Editing a nanobody against a Sphingomonas DUF4170 protein

The target, a DUF4170 domain-containing protein from Sphingomonas: MSKMHLVFGGRVSDPQTLDFVDLKEVDLVGLFPDYESAEKAWRAAAQRTVDDAEMKYVVVPLHRLLEPELK

The starting nanobody: QVQLQESGGGLVQAGGSLRLSCTASGRTDNIILAGWFRQAPGKDREFVAAILIRTGISDNAGSVKGRFTISRDNAKNTVYLQMNSLKPEDTAVYYCAALSPSSRSRDGLFSYWGQGTQVTVSS

The predicted pose of the binder on its target:
């Protein structure tokens, strides 16, 4: 079975963190059937916002819903 | 905080149908994805289906594709799992889960889980 991946992003307070400034403004890019398609979408979103250093996009494998919260 | 409450589980014969419901309360306006996972005795928890709350885009695990349908009713803060053509191997505890963005999570997401509802499919 393919592992589904979620791609989302938004404005963060520090480019080295995932501290989103406004959770209601998170950009939900999509849900993808494999990492390759998710990475392509992630790259496109990152390219569209390349001039805004505070915008950060991530790819999350859905199987991580089964992991304990870190830290 | 978000609280998730599952309902609709029970005992059903093979070939039958059940509809599970998961109702969210609390700070539900930040939920971006909701879904169902299941765990049979002695097995790892496995993904069943997920839906993007704002768009309705969804997908199912291959083992249930064509038999299970996930849907949502945003006015009721509820996600449904329609389970048709049930098989004994579908027997498990079914958990509702939701994801919201979080400033303290490793991946920028925080997961919420329900208590689970038992589904038992007899032959």
């Amino acid at each position: 079975m393919s592992k589904m991946h979620l791609v989302f992003g938004g404005r963060v307070s520090d480019p080295q963190t995932l501290d989103f400034v406004d959770l209601k403004e998170v950009d939900l890019v999509g849900l993808f059937p494999d990492y390759e398609s998710a990475e392509k979408a992630w790259r496109a979103a990152a390219q569209r916002t390349v001039d805004d250093a505070e915008m950060k996009y991530v790819v999350v494998p859905l199987h991580r819903l089964l992991e304990p919260e870190l830290k | 905080q978000v609280q998730l409450q599952e309902s609709g589980g029970g005992l059903v014969q093979a070939g039958g149908s059940l509809r599970l419901s998961c109702t969210a309360s609390g700070r539900t306006d930040n939920i971006i994805l909701a879904g169902w996972f299941r765990q049979a005795p002695g097995k790892d928890r496995e993904f069943v289906a997920a839906i993007l709350i704002r768009t309705g885009i969804s997908d199912n695990a291959g083992s249930v594709k064509g038999r299970f349908t996930i849907s949502r009713d945003n006015a009721k803060n509820t996600v449904y799992l329609q389970m048709n053509s049930l098989k004994p191997e579908d027997t498990a505890v079914y958990y509702c889960a939701a994801l919201s963005p979080s400033s303290r999570s490793r991946d920028g997401l925080f997961s919420y889980w329900g208590q689970g509802t038992q589904v038992t499919v007899s032959s």

The site spans target strands bearing L6, F8, L28 and L31, a helical patch around L62, L65 and L66, and a loop from Q16 to V26. Residues are numbered sequentially along each chain, not by an antibody scheme. All structures and outcomes here are computed, and none has been tested by experiment.

Each design edits the parent, the best design so far. The first parent is the starting nanobody, which has no reliable modelled position on the target, so its contacts are unknown.

Problem: Is predicted binding worse or better with D29Q in CDR1 and S102V in CDR3?

Solution: Neither. Removing a charge and adding a small hydrophobic group leaves the pose unresolved, and the parent stays.

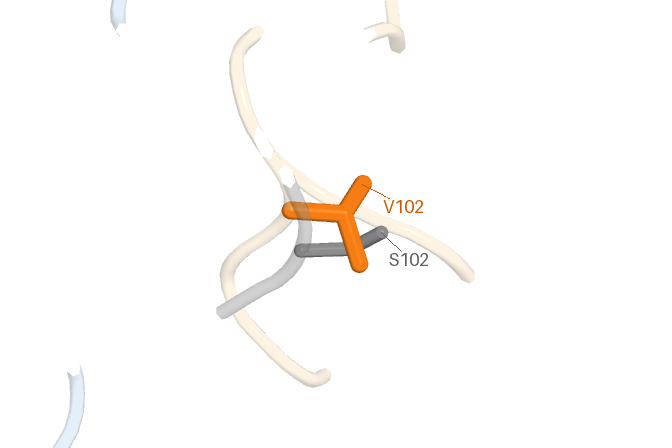
S102V, with no target residue near enough to draw; close-ups show old side chains in gray, new ones in orange and target residues in blue. In every panel, a dashed line is a polar contact in that particular model; only those that persist from model to model count as bonds in the text.

Problem: Were the binder to carry R104Y in CDR3, how would it fare against the parent?

Solution: Likely on par. An aromatic ring in place of the positive charge yields no dependable pose, and the edit is dropped.

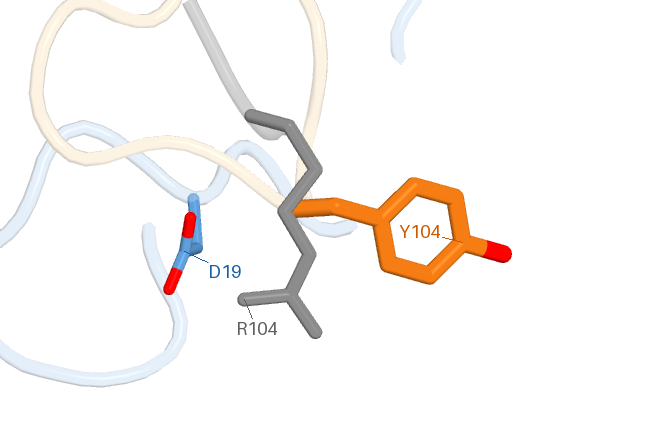
R104Y with target D19.

Problem: How do R54Y in CDR2 and G108A in CDR3 look for binding?

Solution: Unremarkable, with predicted binding about unchanged. Y54 does lie against target L23 and K24, and A108 grazes target L18, but these contacts bring no clear gain. Neither edit is kept.

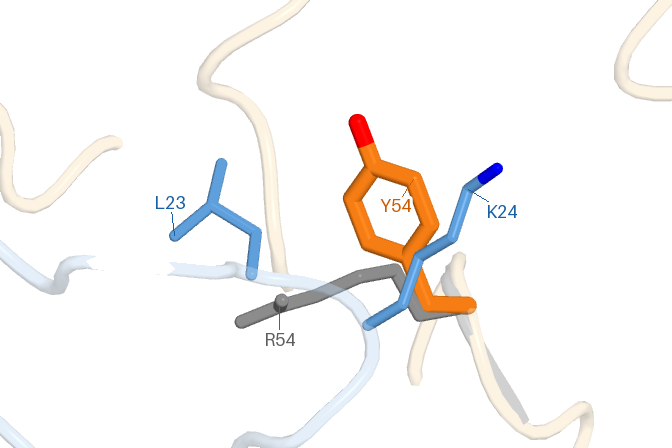
R54Y with target L23 and K24, the old binder overlaid on the new pose.

Problem: What happens to affinity when L52I in CDR2 and S103R in CDR3 are introduced?

Solution: Predicted affinity holds steady. The binder still has no settled position, so the parent remains.

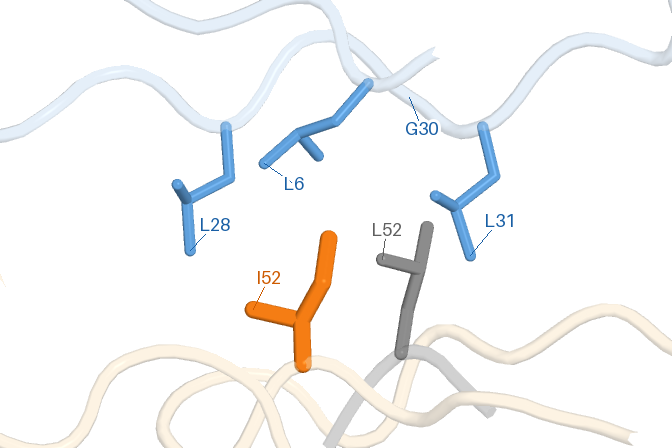
L52I with target L6, L28, G30 and L31.

Problem: Does a variant with D29V in CDR1 and R54Y in CDR2 bind more tightly than the parent?

Solution: No, about as tightly in the prediction. This time Y54 comes without a trustworthy pose, which cautions against leaning on its earlier contacts. Both edits are dropped.

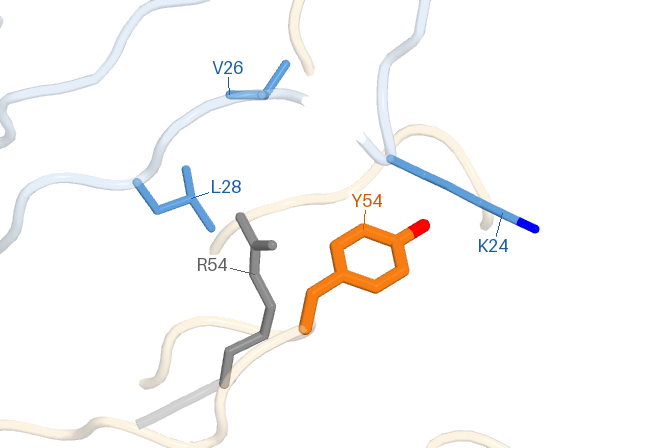
R54Y with target K24, V26 and L28.

Problem: True or false: S105G and L109G, both in CDR3, would boost affinity.

Solution: False; computed affinity stays level. Glycines remove side chains and add flexibility, but with neither design clearly placed, this says little about the positions. The parent stays.

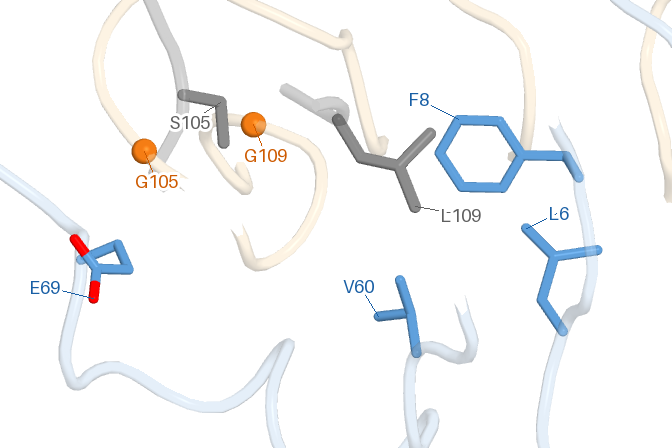
S105G and L109G with target L6, F8, V60 and E69.

Problem: Is predicted binding worse or better with L52I in CDR2 and P101L in CDR3?

Solution: Better, and this design becomes the parent. A defined pose appears, with I52 against target L6, L28, G30 and L31, and L101 against target F8, F20, L23 and V26. Both put hydrophobic side chains on a hydrophobic surface. L52I did not help when paired with S103R, which hints that L101 matters, but P101L is never tested alone.

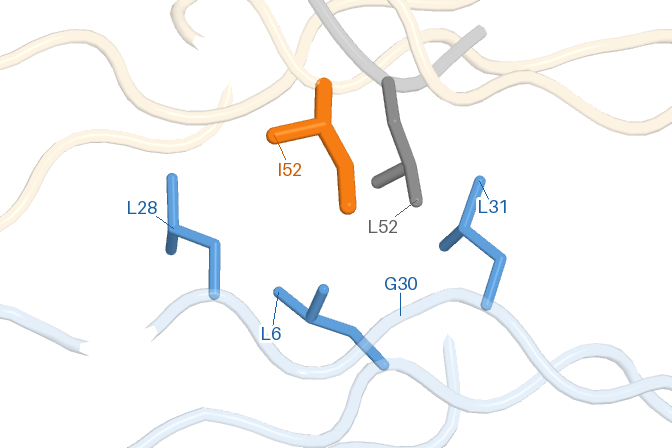
L52I with target L6, L28, G30 and L31.

Problem: Were the binder to carry N30P in CDR1 and S102G in CDR3, how would it fare? In the parent, N30 rests against target L23 and S102 grazes target L18.

Solution: Likely worse, so the parent stays. The pose becomes uncertain again. Proline restricts a backbone and glycine loosens it, so either could disturb its loop.

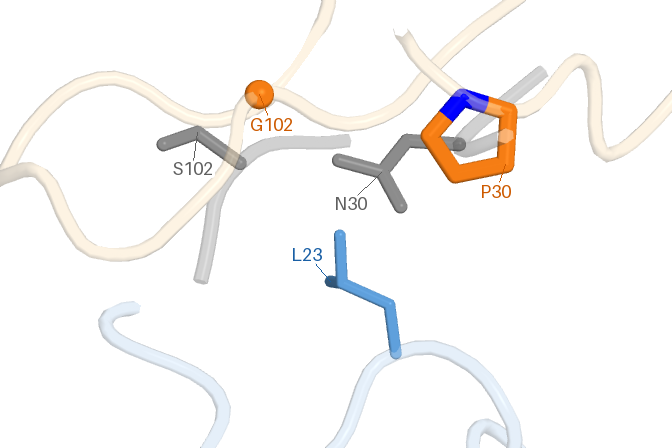
N30P and S102G with target L23.

Problem: How does G108F in CDR3 look for binding? G108 only brushes target L18.

Solution: Unremarkable; predicted binding hardly moves, and the edit is dropped. F108 reaches target F8, L18 and F20, but binder F47, L101 and L109 lose their respective contacts with target L62, F20 and L18. The ring seems to trade old packing for new.

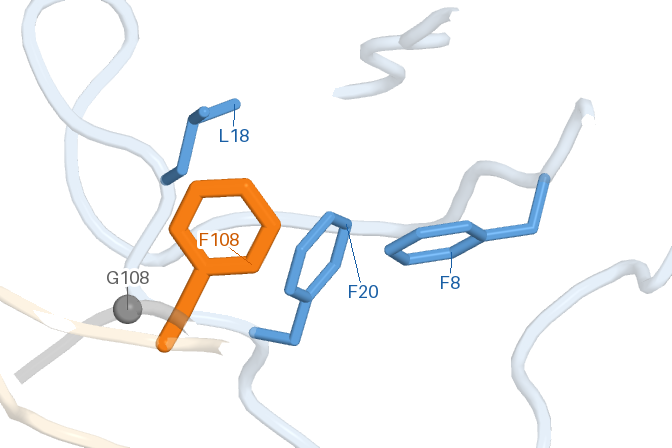
G108F with target F8, L18 and F20.

Problem: What happens to affinity when L99A and R106N are introduced into CDR3? L99 lightly touches target L6 and L65, and R106 lies against target T17.

Solution: Predicted affinity falls, and the parent stays. No reliable pose survives. Both edits shorten side chains that reach the target, and either might be responsible.

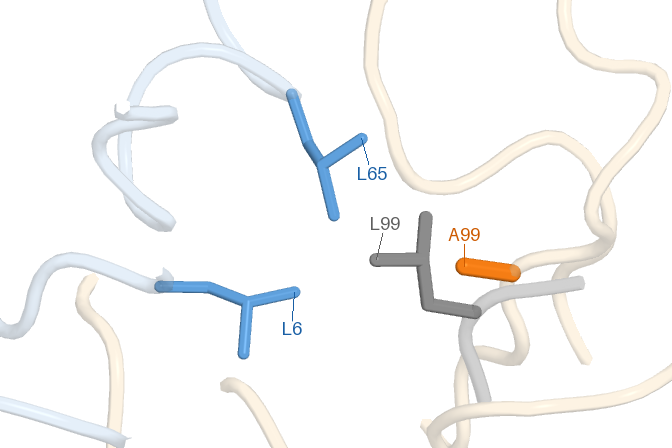
L99A with target L6 and L65.

Problem: Does a variant with I57T in CDR2 and S103R in CDR3 bind more tightly? I57 just reaches target L31, and S103 just reaches target D19.

Solution: Yes, more tightly by prediction, and both edits carry forward. T57 keeps the faint L31 contact, while R103 brushes target D19, F20 and L23. Arginine near an aspartate is plausible chemistry, but these light contacts cannot assign the credit. S103R gave no gain earlier, in a design lacking L101.

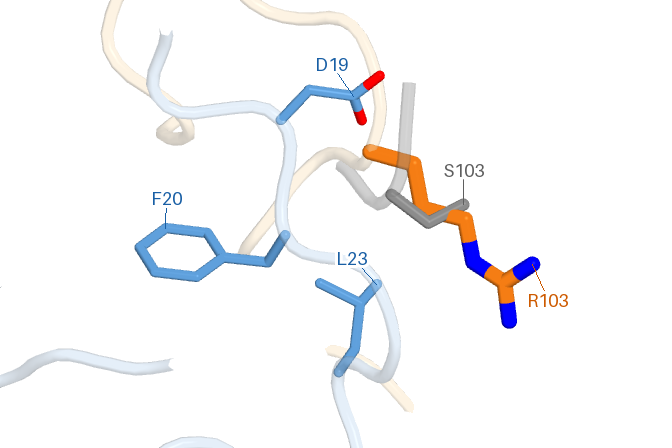
S103R with target D19, F20 and L23.

Problem: True or false: L33F in CDR1 would boost affinity. L33 nestles against target L6, L31 and L62.

Solution: False; modelled affinity goes down, and L33 stays. F33 keeps target L31 and L62 but exchanges L6 for L65, and binder R54 loses its hydrogen bond to the backbone of target L23. The larger ring probably shifts how the neighbouring loops sit.

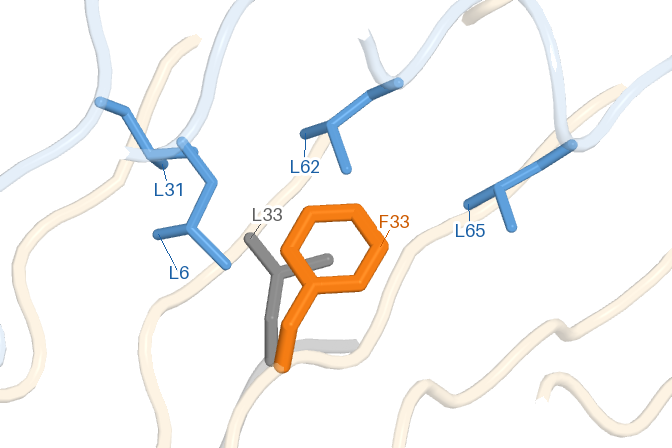
L33F with target L6, L31, L62 and L65.

Problem: Is predicted binding worse or better with S102V in CDR3? In this parent, S102 makes no consistent contact with the target.

Solution: Better, giving a new parent. V102 itself only skims target L18, but binder R104 and R106 gain backbone hydrogen bonds to target D19 and L18 respectively, and framework F37 meets target L65. Branched valine favors an extended backbone and may help CDR3 line up with the target loop. Its lack of benefit alongside D29Q in the starting nanobody suggests that it needs an established pose.

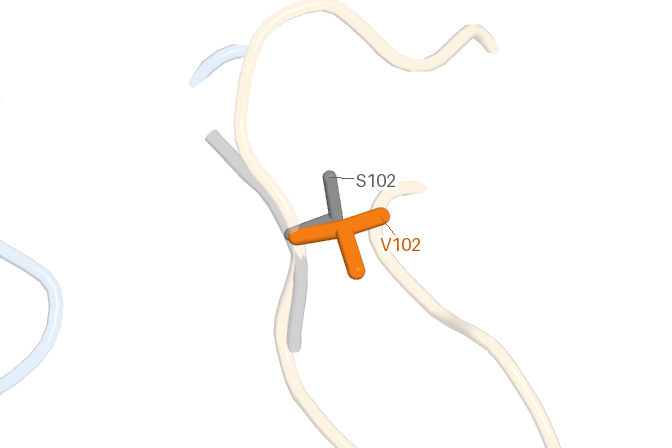
S102V, with no target residue near enough to draw.

Problem: Were the binder to carry S105G in CDR3, how would it fare? S105 lightly touches target T17, L18 and D19.

Solution: Likely far worse, so S105 stays. G105 still grazes T17 and D19, but the backbone hydrogen bonds from binder R104 and R106 vanish. A new bond from binder S111 to the backbone of target L65 does not compensate. Glycine probably loosens a stretch that must hold its shape, a cost that would have been hidden in the earlier design with no defined pose.

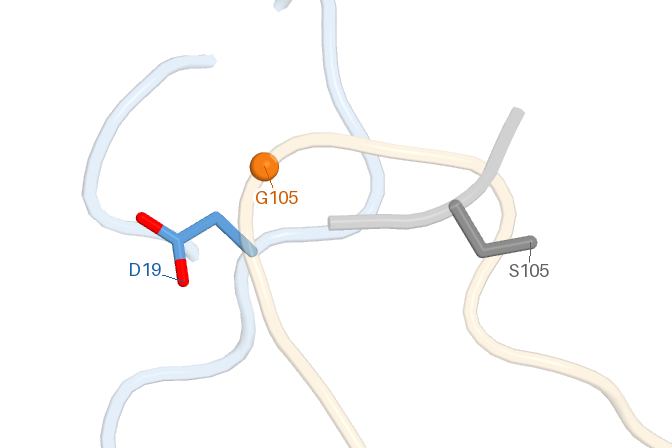
S105G with target D19, the old binder overlaid on the new pose.

Problem: How do D107E and S111A in CDR3 look for binding? D107 brushes target L18 and R64, and S111 brushes target L65.

Solution: Promising: predicted binding improves, and both edits join the parent. E107 only grazes target L18, and A111 target L65 and L70. Elsewhere, binder I32 gains packing with target F8, R103 with target V21, and R106 with target T17. The benefit may come from a better-seated binder, though neither edit can be singled out.

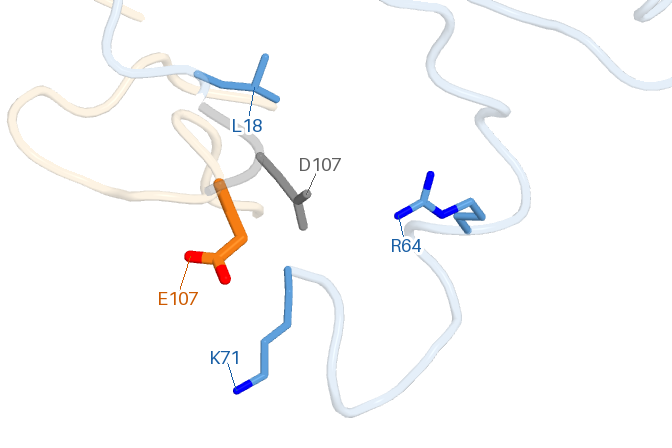
D107E with target L18, R64 and K71.

Problem: What happens to affinity when R106E and L109R are introduced into CDR3? R106 lies against target T17 and pairs backbones with target L18, while L109 rests on target F8.

Solution: Predicted affinity falls sharply, and the parent stays. Neither new residue holds a lasting contact, and the pose moves. Binder L101 trades target V26 for F20, while R54 and R103 lose hydrogen bonds to the backbones of target L23 and F20. Reversing a charge near target D19 and putting a charge by the F8 ring are both plausible causes.

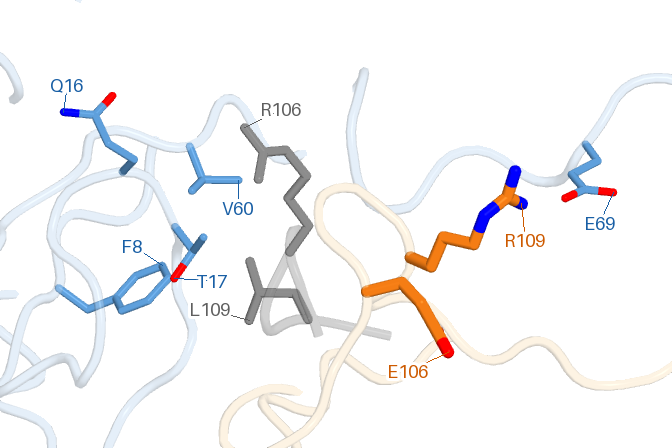
R106E and L109R with target F8, Q16, T17, V60 and E69.

Problem: Does a variant with R104G and F110E in CDR3 bind more tightly? R104 hydrogen-bonds to target D19 through its backbone, and F110 has no regular target contact.

Solution: No, less tightly in the model, and both edits are dropped. G104 keeps the backbone bond, and E110 stays clear of the target. Binder L109 gains target V60, but I32 loses target F8, and R103 loses both its salt bridge with target D19 and its packing with target V21. Either edit may weaken the loop's internal support.

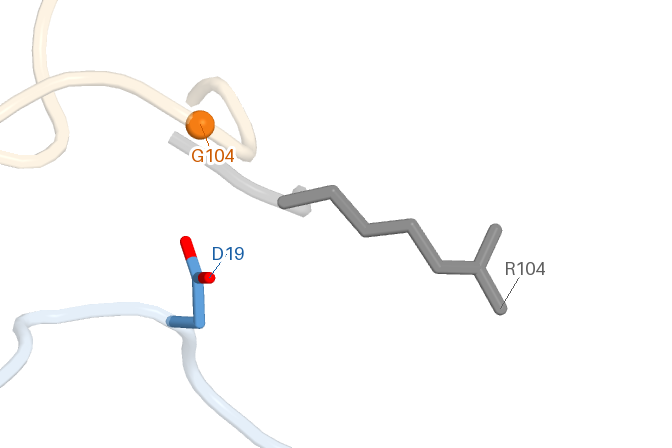
R104G with target D19.

The best design overall carries L52I, I57T, P101L, S102V, S103R, D107E and S111A. Its predicted binding is far better than the start's, though the modelled interface is only moderately confident.

Its sequence: QVQLQESGGGLVQAGGSLRLSCTASGRTDNIILAGWFRQAPGKDREFVAAIIIRTGTSDNAGSVKGRFTISRDNAKNTVYLQMNSLKPEDTAVYYCAALSLVRRSREGLFAYWGQGTQVTVSS

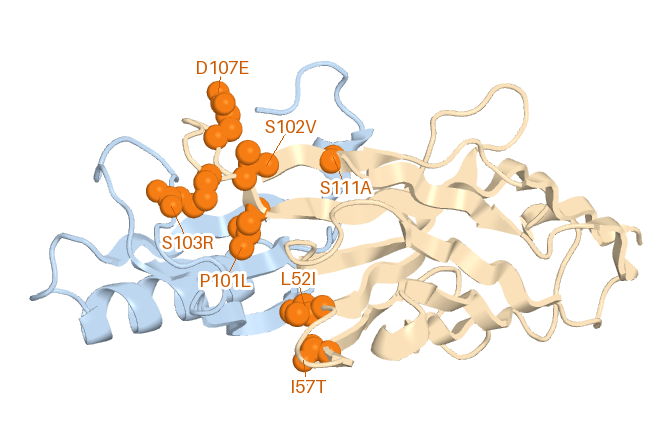
The final complex, with the target in pale blue, the binder in pale orange and side chains changed from the start as orange spheres.

The predictions favor a binder that covers this target's hydrophobic face with aliphatic side chains. Binder I32, L101 and L109 gather around target F8, I52 covers target L6, L28, G30 and L31, and L33 meets target L6 and L62. Framework F37, R45, F47 and W113 cover the helical patch, although no design tests them.

Along the target loop, the models favor polar contacts from a well-supported backbone. Binder R54 hydrogen-bonds to the backbone of target L23, K24 and V26, R103 forms a salt bridge with target D19, and the backbones of R104 and R106 bond to target D19 and L18. Valine at binder position 102 and serine at 105 appear to sustain that pairing despite touching little themselves.

The predictions argue against glycine at binder position 105 and phenylalanine at 33, while extra bulk at 108 brings no net gain. More tentatively, since these edits came in pairs, they disfavor proline at 30, alanine at 99, glycine at 102 or 104, replacing R106, and charges at 109 or 110.